# Substitutions in a minibinder against a DUF3848 protein

The target is a DUF3848 domain-containing protein from Bacillota.

Target sequence: MKISNYFAKEKMDDAVFVQTYIQRLSKLQESDIVWAKSNLDEDNEAVQSLLMEMVLSFYATDLVDMKDYEDYLTTAPLESMSLKELQARLIHLFHEDRVHPDSLIHNGIGNCELLKILKEMQKRMSH

Starting binder: PSERERYIEAARRIFEEVRAGANEDERRFLDTAFDFMATKVRAGPKYAFFFEEFLKYVELVRQ

A model of the two together, with the target as the first chain:
């Protein structure tokens, strides 16, 4: 049942989600980042477990509920994005992984996009 | 069908039983979990961790 608790997660507060995964992502080792940029020929249980938990937790937040999120996708710098634009970028990252299985590892971890997006979201949520 | 596909199908049956007793929000969560795990398991040997996670989950839910 411990794994089923993992899959049958209660609603998660948006701000708690953002804070939690900023903390978790900030603890990744340099070797994890280097791995995420590689061709992924070897396994990395720590990163894959973290990403699995994060994706499932995201779908327990209100952040995922943004109809027409694609209309808010932008090429602007993250620092200039509104909360809705940041939210849309985050949804896009998780959605792309379902189509391109390596993309969340490469972009989200390897290029630090997840941490960057969450930190900007936290700034917007604080004020 | 491959061994991975047969195992995914067996896990799907277990998820459907759990899903049947779940509310709408829980079903959305369960569908996301299953799709994510199955997608990774199908992606190949570089995702061996997810195959092991399927095995653990199936064994626990079977109880």
């Amino acid at each position: 049942m411990k794994i089923s608790n993992y899959f049958a997660k209660e609603k998660m507060d948006d701000a708690v989600f953002v804070q939690t995964y900023i903390q978790r992502l900030s603890k990744l080792q340099e070797s994890d980042i280097v791995w995420a940029k590689s061709n992924l020929d070897e396994d990395n249980e720590a990163v894959q477990s973290l990403l699995m938990e994060m994706v499932l937790s995201f779908y327990a937040t209100d952040l995922v509920d943004m109809k027409d999120y694609e209309d808010y996708l932008t090429t602007a710098p993250l620092e200039s994005m509104s909360l809705k634009e940041l939210q849309a970028r985050l949804i896009h990252l998780f959605h792309e992984d379902r189509v391109h299985p390596d993309s969340l590892i490469h972009n989200g971890i390897g290029n630090c996009e997840l941490l960057k997006i969450l930190k900007e979201m936290q700034k917007r949520m604080s004020h | 069908p491959s061994e991975r596909e047969r195992y995914i199908e067996a896990a799907r049956r277990i998820f459907e039983e759990v899903r049947a007793g779940a509310n709408e929000d829980e079903r959305r969560f369960l569908d996301t979990a299953f799709d994510f795990m199955a997608t990774k398991v199908r992606a190949g040997p570089k995702y061996a961790f997810f195959f092991e996670e399927f095995l653990k989950y199936v064994e626990l839910v079977r109880q």

All structures and effects described here are computed predictions, unverified by measurement.

## Tyrosine in place of Phe36

Problem: What is your verdict on tyrosine in place of Phe36, in the binder's second helix: a help, a hindrance, or neither?

Solution: A predicted hindrance. Phe36 rests on target Met52 and Val55, whereas the mutant cannot be placed reliably. The added hydroxyl may suit this greasy patch poorly in the current arrangement. The starting binder remains the working design.

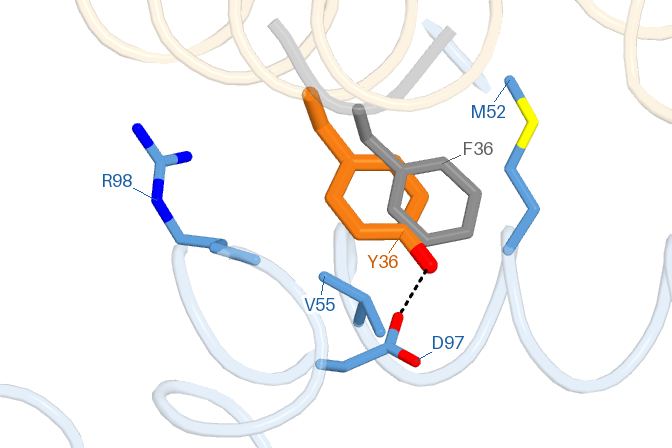
Tyrosine in place of Phe36 near target Met52 and Val55, with the old side chain gray, the new one orange and target residues blue. Here and below, any dashes link polar atoms that lie close in one sampled model; only those that persist from model to model count as bonds in the text.

## Histidine in place of Tyr57

Problem: Say what histidine in place of Tyr57, in the binder's third helix, does to the interaction.

Solution: It is predicted to loosen it. Tyr57 lies against target Ile3 and Phe7, which a smaller, more polar ring probably covers less well. The mutant's position is uncertain, and it is dropped.

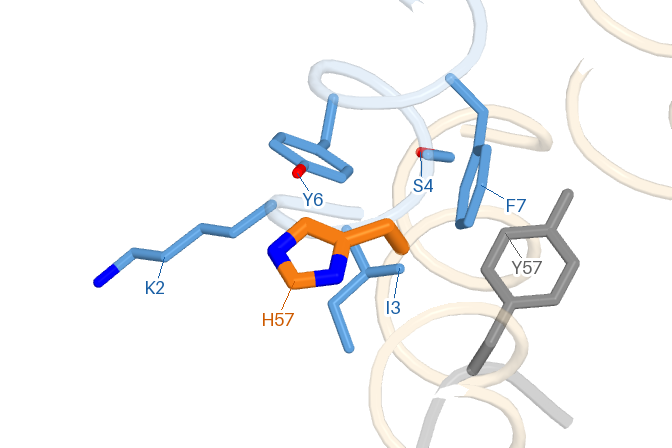
Histidine in place of Tyr57, overlaid on the earlier pose, near target Ile3 and Phe7.

## Tryptophan in place of Phe29 and Thr32, isoleucine in place of Met37, methionine in place of Tyr47

Problem: Do these substitutions in the binder's second and third helices weaken or strengthen its grip?

Solution: They greatly weaken the predicted grip, and are discarded. Originally, Phe29 contacts target Phe7, Ala8, Lys9 and Leu56; Thr32 meets Tyr59; Met37 meets Phe7 and Met52; and Tyr47 hydrogen-bonds to Pro101 and Asp102. No dependable pose remains. Crowding and lost hydrogen bonds are plausible causes, but no single substitution can be blamed.

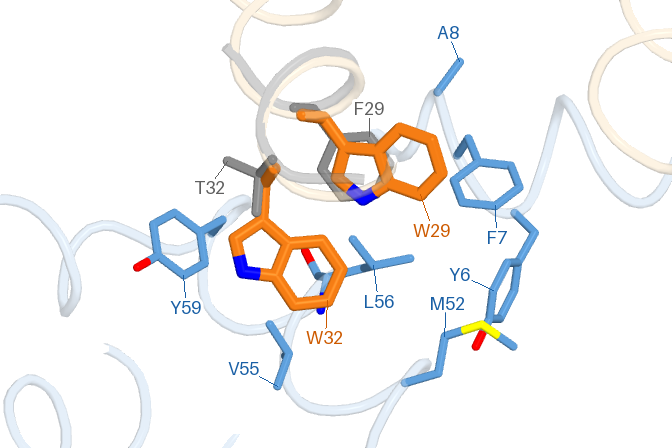
Tryptophan in place of Phe29 and Thr32, overlaid on the earlier pose, near target Phe7, Leu56 and Tyr59.

## Valine in place of Phe29, glutamine in place of Asp35, serine in place of Thr39, leucine in place of Tyr57

Problem: Which direction does binding move with these substitutions in the binder's second and third helices?

Solution: Downward, by prediction, with no clear docking. The mutant gives up both rings that lie on target Phe7, the charge pairing Asp35 with target Arg98, and a threonine that grazes Arg98 and Pro101. Any of these could matter. The working design stands.

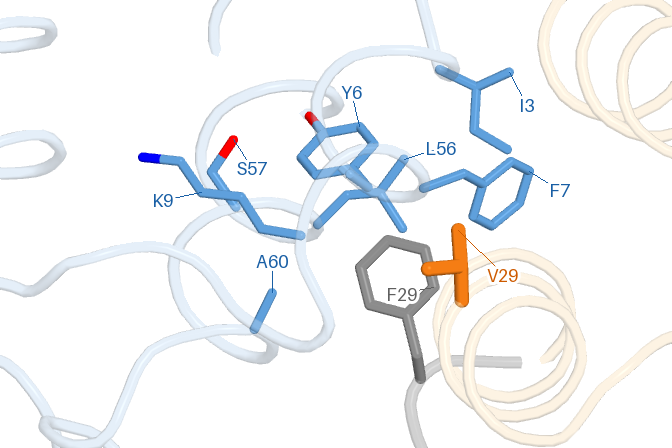
Valine in place of Phe29 near target Phe7, Lys9 and Leu56.

## Arginine in place of Pro45

Problem: Is arginine in place of Pro45, in the loop between the binder's second and third helices, a help, a hindrance, or neither?

Solution: A large predicted help, and this becomes the working design. Proline has no lasting target contact, and arginine only brushes target Leu40, but the binder shifts. Its Glu26 gains a salt bridge to target Lys9, and its Thr32 reaches Leu56. Binder Arg28 loses its bridge to Asp65, Phe29 leaves Lys9, and Ala33 leaves Phe7. A freer loop, or a positive charge near target Asp102, may favor the new seating.

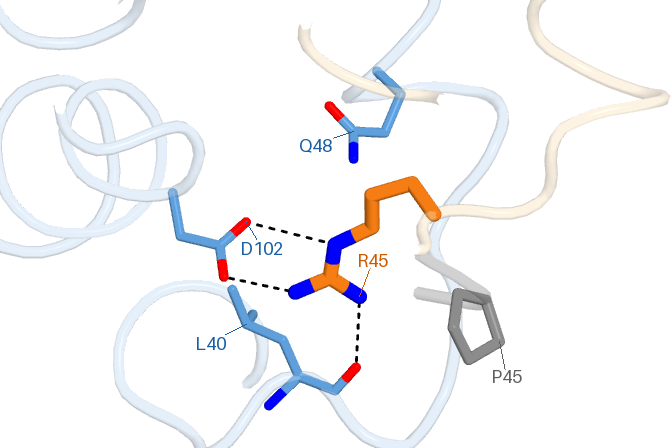
Arginine in place of Pro45, with the old binder overlaid on the new pose, near target Leu40 and Asp102.

## Lysine in place of Glu59

Problem: Say what lysine in place of Glu59, in the binder's third helix, does to the interaction.

Solution: It loosens the modelled interaction sharply, and is dropped. Neither side chain holds on to the target. Elsewhere, binder Val61 loses a backbone hydrogen bond to target Lys9, while binder Arg28 moves away from the like-charged Lys11. These changes hardly explain so large a loss.

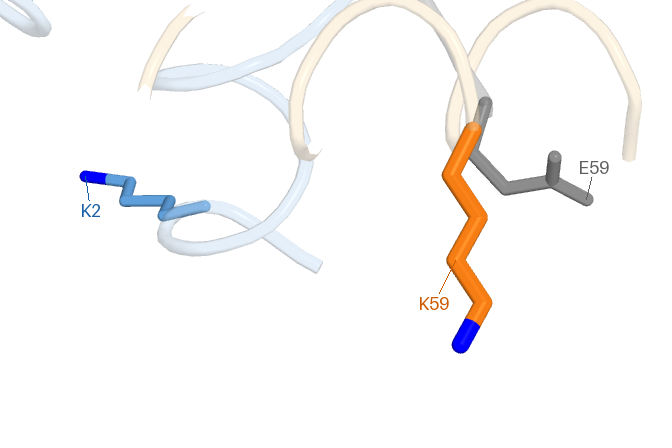
Lysine in place of Glu59 near target Lys2.

## Histidine in place of Leu60

Problem: Does histidine in place of Leu60, late in the binder's third helix, weaken or strengthen the grip?

Solution: It greatly weakens the predicted grip. Leucine skims target Asn5, Ala8 and Lys9; histidine makes no stable contact, and the binder moves. Binder Arg28 regains Asp65, and Phe29 and Leu30 reach target Tyr6 and Phe7. However, binder Tyr57 leaves Met52 and Leu56, and binder Glu53 loses its hydrogen bond to Ser49. The cost probably lies in this rearrangement. Leucine stays.

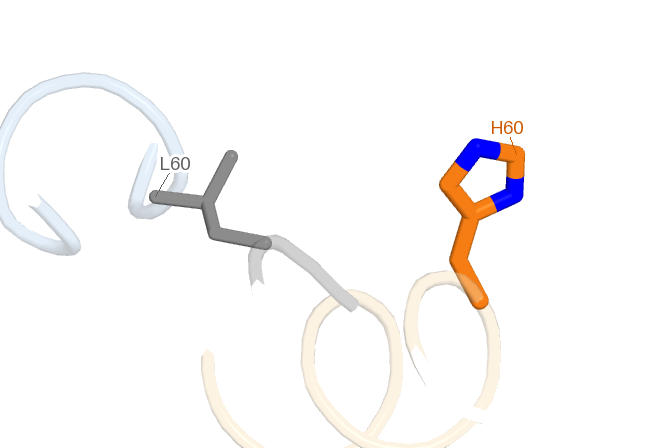
Histidine in place of Leu60, with the old binder overlaid on the new pose and no target residue close enough to draw.

## Glutamate in place of Arg45

Problem: Which direction does binding move with glutamate in place of Arg45, in the binder's loop?

Solution: Steeply downward in the prediction, so arginine stays. It only grazes target Leu40, yet with glutamate the pose becomes unreliable. Repulsion from nearby target Asp102 is a likely cause, suggesting that charge matters here beyond simply removing proline.

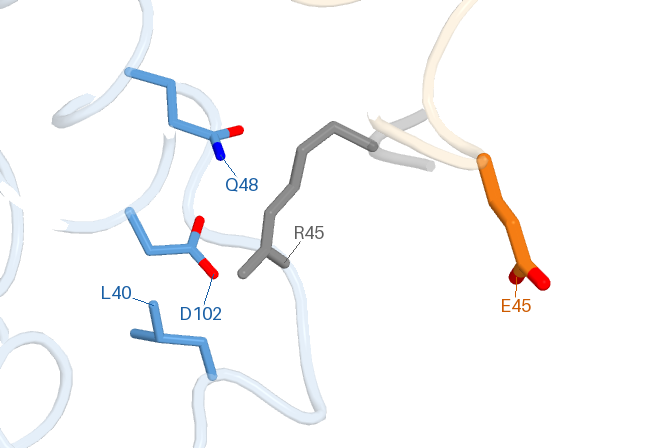
Glutamate in place of Arg45 near target Leu40, Gln48 and Asp102.

## Glutamate in place of Asp25, serine in place of Thr39, asparagine in place of Phe49, leucine in place of Phe54

Problem: What is your verdict on these substitutions in the binder's second and third helices?

Solution: A severe predicted hindrance, and none is kept. Beforehand, Asp25 touches target Glu10, Thr39 rests on Arg98 and Pro101, Phe49 covers Glu45 and Gln48, and Phe54 skims Met52. The mutant finds no convincing placement. Lost nonpolar surface may be responsible, though the effects cannot be separated.

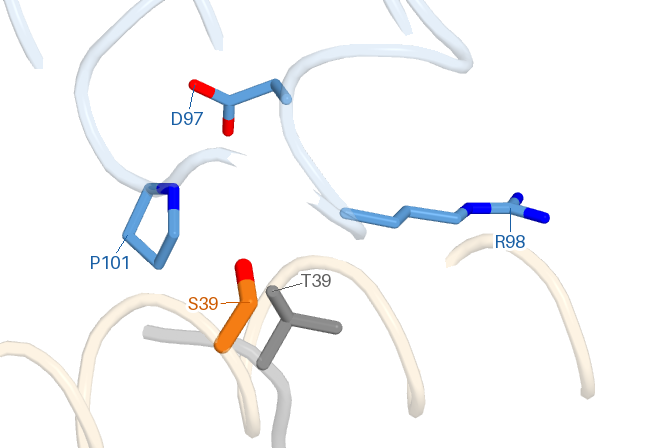
Serine in place of Thr39 near target Asp97, Arg98 and Pro101.

## Tyrosine in place of Phe36, alongside Arg45

Problem: Say what tyrosine in place of Phe36, in the binder's second helix, does to the interaction now.

Solution: It tightens the predicted interaction and joins the working design. Both rings sit on target Met52 and Val55, so the contacts do not explain the gain. The same substitution hurts the starting binder; perhaps the shifted pose accommodates the hydroxyl. A substitution's value can depend on its background.

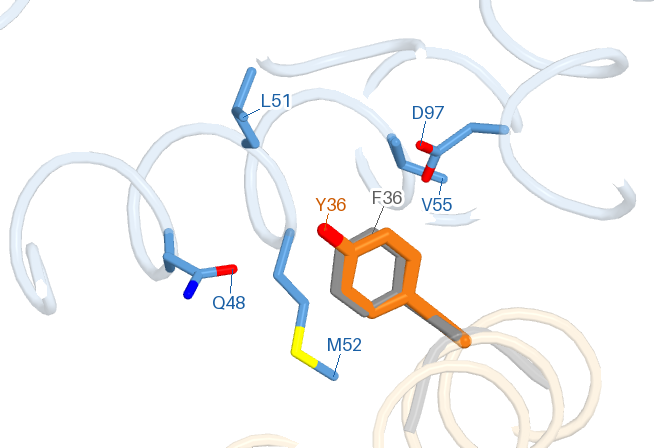
Tyrosine in place of Phe36 near target Met52, Val55 and Asp97.

## Serine in place of Glu53

Problem: Does serine in place of Glu53, in the binder's third helix, weaken or strengthen the grip?

Solution: It weakens the computed grip considerably, leaving the pose in doubt. Glutamate hydrogen-bonds to target Ser49. Serine is probably too short to do so, and also supports helices less well. Glutamate stays.

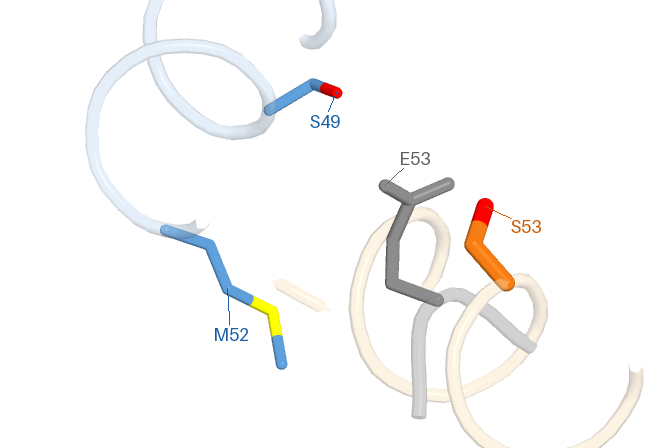
Serine in place of Glu53, overlaid on the earlier pose, near target Ser49 and Met52.

## Serine in place of Ala33

Problem: Which direction does binding move with serine in place of Ala33, in the binder's second helix?

Solution: Far downward, as modelled, and the mutant is discarded. Alanine nestles against target Leu56, while the serine mutant has no trustworthy pose. Burying a hydroxyl against leucine is likely to be costly.

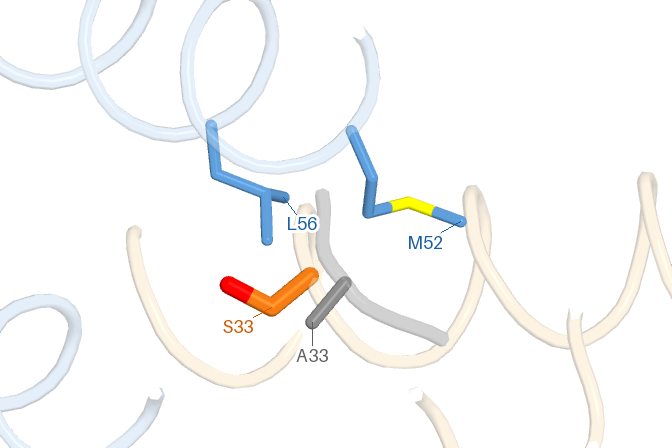
Serine in place of Ala33 near target Met52 and Leu56.

## Valine in place of Thr32, leucine in place of Ala33, proline in place of Tyr47, arginine in place of Glu52

Problem: Are these substitutions in the binder's second and third helices a help, a hindrance, or neither?

Solution: A predicted help, and all enter the working design. Val32 keeps threonine's contacts with target Leu56 and Tyr59, and Leu33 stays on Leu56, both offering more nonpolar surface. Tyr47 no longer engages the target, and neither does proline. Arg52 forms a salt bridge with target Glu45, where glutamate had no partner. Binder Phe50 gains target Met52, while binder Asp25 loses Glu10 and Lys46 loses its bridge to Asp43. The credit belongs to the group.

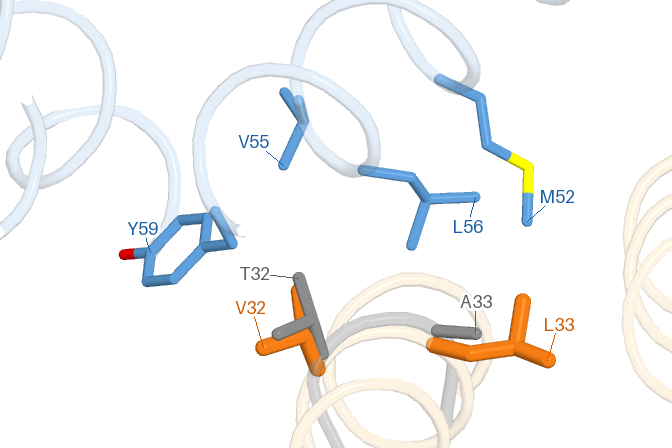
Valine in place of Thr32 and leucine in place of Ala33 near target Leu56 and Tyr59.

## Glutamate in place of Ala48

Problem: Say what glutamate in place of Ala48, in the binder's third helix, does to the interaction.

Solution: Nothing notable; the predicted interaction holds. Neither residue engages the target, which probably explains the tolerance. Alanine stays.

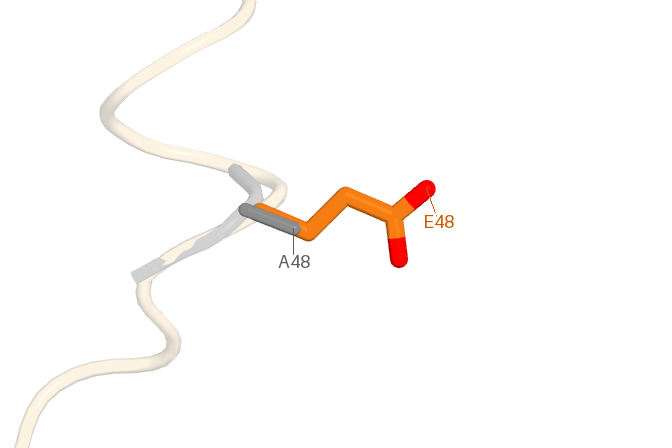
Glutamate in place of Ala48, with no target residue close enough to draw.

## Threonine in place of Leu60

Problem: Does threonine in place of Leu60, in the binder's third helix, weaken or strengthen the grip?

Solution: Neither; the expected grip is essentially unchanged. Leucine now rests on target Ser4, while threonine lightly touches Ser4, Asn5, Ala8 and Lys9. This contact seems to contribute little. Leucine stays.

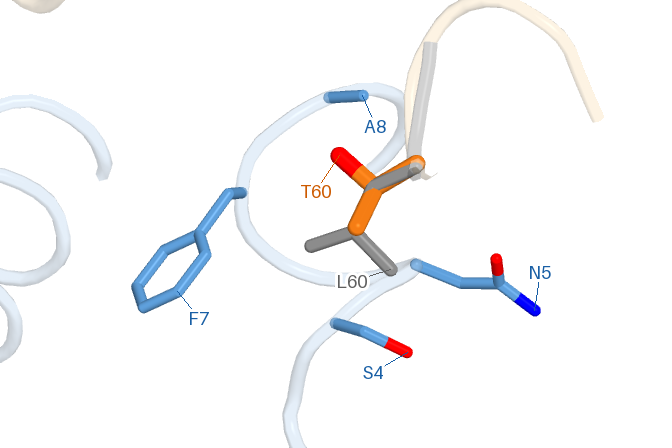
Threonine in place of Leu60 near target Ser4, Asn5 and Ala8.

## Phenylalanine in place of Leu60

Problem: Which direction does binding move with phenylalanine in place of the binder's Leu60?

Solution: Nowhere; predicted binding stays flat, and leucine is retained. The ring meets target Ser4 just as leucine does. Size alone therefore seems unlikely to explain histidine's effect on an earlier working design.

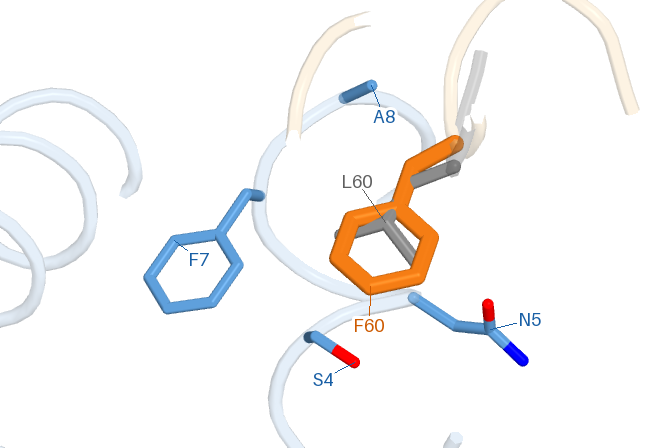
Phenylalanine in place of Leu60 near target Ser4, Asn5 and Phe7.

## Tyrosine in place of Phe29, arginine in place of Phe49, alanine in place of Phe50, serine in place of Glu53

Problem: What is your verdict on these substitutions in the binder's second and third helices?

Solution: A major predicted hindrance, with no credible pose, and all are dropped. In the working design, Phe29 lies on target Phe7, Ala8 and Leu56; Phe49 on Glu45, Gln48 and Ser49; and Phe50 on Gln48 and Met52. Binder Glu53 touches Met52 and hydrogen-bonds to Ser49. Serine there is damaging alone in an earlier design and might suffice, though losing aromatic packing could add to the cost.

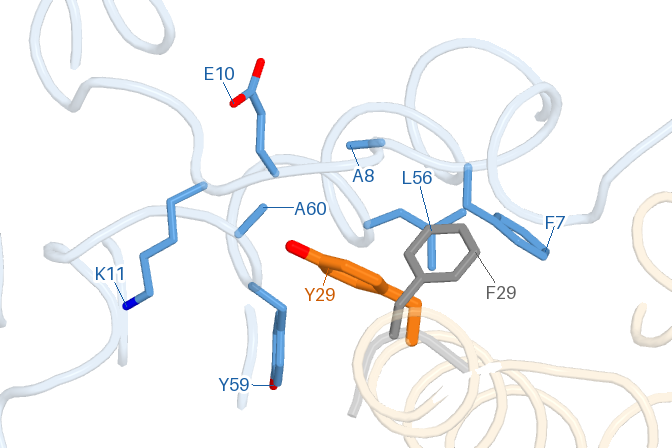
Tyrosine in place of Phe29 near target Phe7, Ala8 and Leu56.

## Phenylalanine in place of Leu33

Problem: Say what phenylalanine in place of Leu33, in the binder's second helix, does to the interaction.

Solution: It loosens the predicted interaction markedly, so leucine stays. The ring keeps target Leu56 and adds Met52. However, binder Phe29 trades Leu56 for target Ala60, and binder Thr39 leaves Arg98. Binder Lys46 gains a backbone hydrogen bond to Asp43, and Arg28 leaves Lys11, evidently without compensating. The bulky ring probably displaces its neighbors.

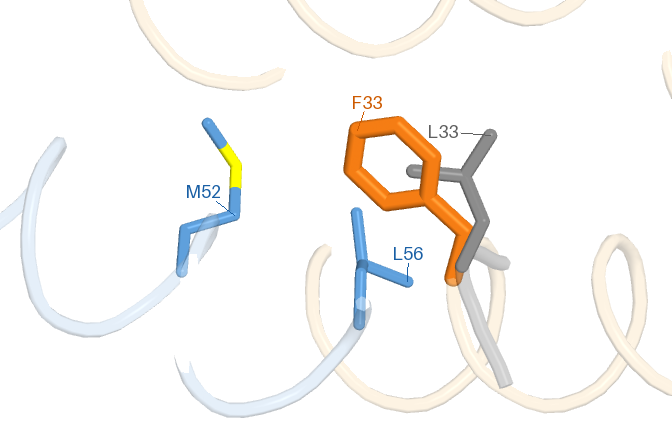
Phenylalanine in place of Leu33 near target Met52 and Leu56.

## What the target wants from a binder

The best design carries Val32, Leu33, Tyr36, Arg45, Pro47 and Arg52. It has a confidently modelled interface and is predicted to bind far better than the starting binder.

Final binder: PSERERYIEAARRIFEEVRAGANEDERRFLDVLFDYMATKVRAGRKPAFFFREFLKYVELVRQ

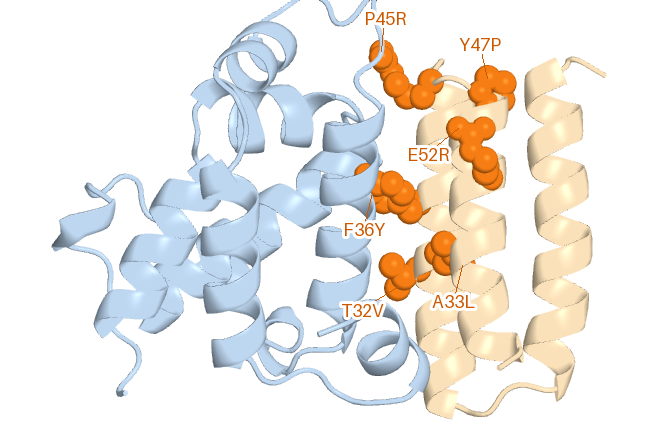
The final complex, with the target pale blue, the binder pale orange and side chains that differ from the start as orange spheres.

The predictions favor nonpolar cover for target Phe7, Met52, Val55, Leu56 and Tyr59. The binder supplies it through aromatic rings at 29, 36, 50 and 57 and aliphatic side chains at 32 and 33, while its Phe49 covers target Glu45, Gln48 and Ser49.

Around this core, they favor complementary polar partners. Binder Arg45 ends up bridging to target Asp102 and hydrogen-bonding to the Leu40 backbone, and binder Glu53 hydrogen-bonds to Ser49. Binder Glu26, Asp35, Lys40 and Arg52 pair with target Lys9, Arg98, Asp97 and Glu45 respectively, though none of these pairs is tested alone.

Binder position 48 accepts glutamate, and 60 accepts threonine or phenylalanine. The predictions argue against serine or phenylalanine at 33, glutamate at 45, serine at 53, lysine at 59, and histidine at 57 or 60, and they favor tyrosine at 36 only once Arg45 is present.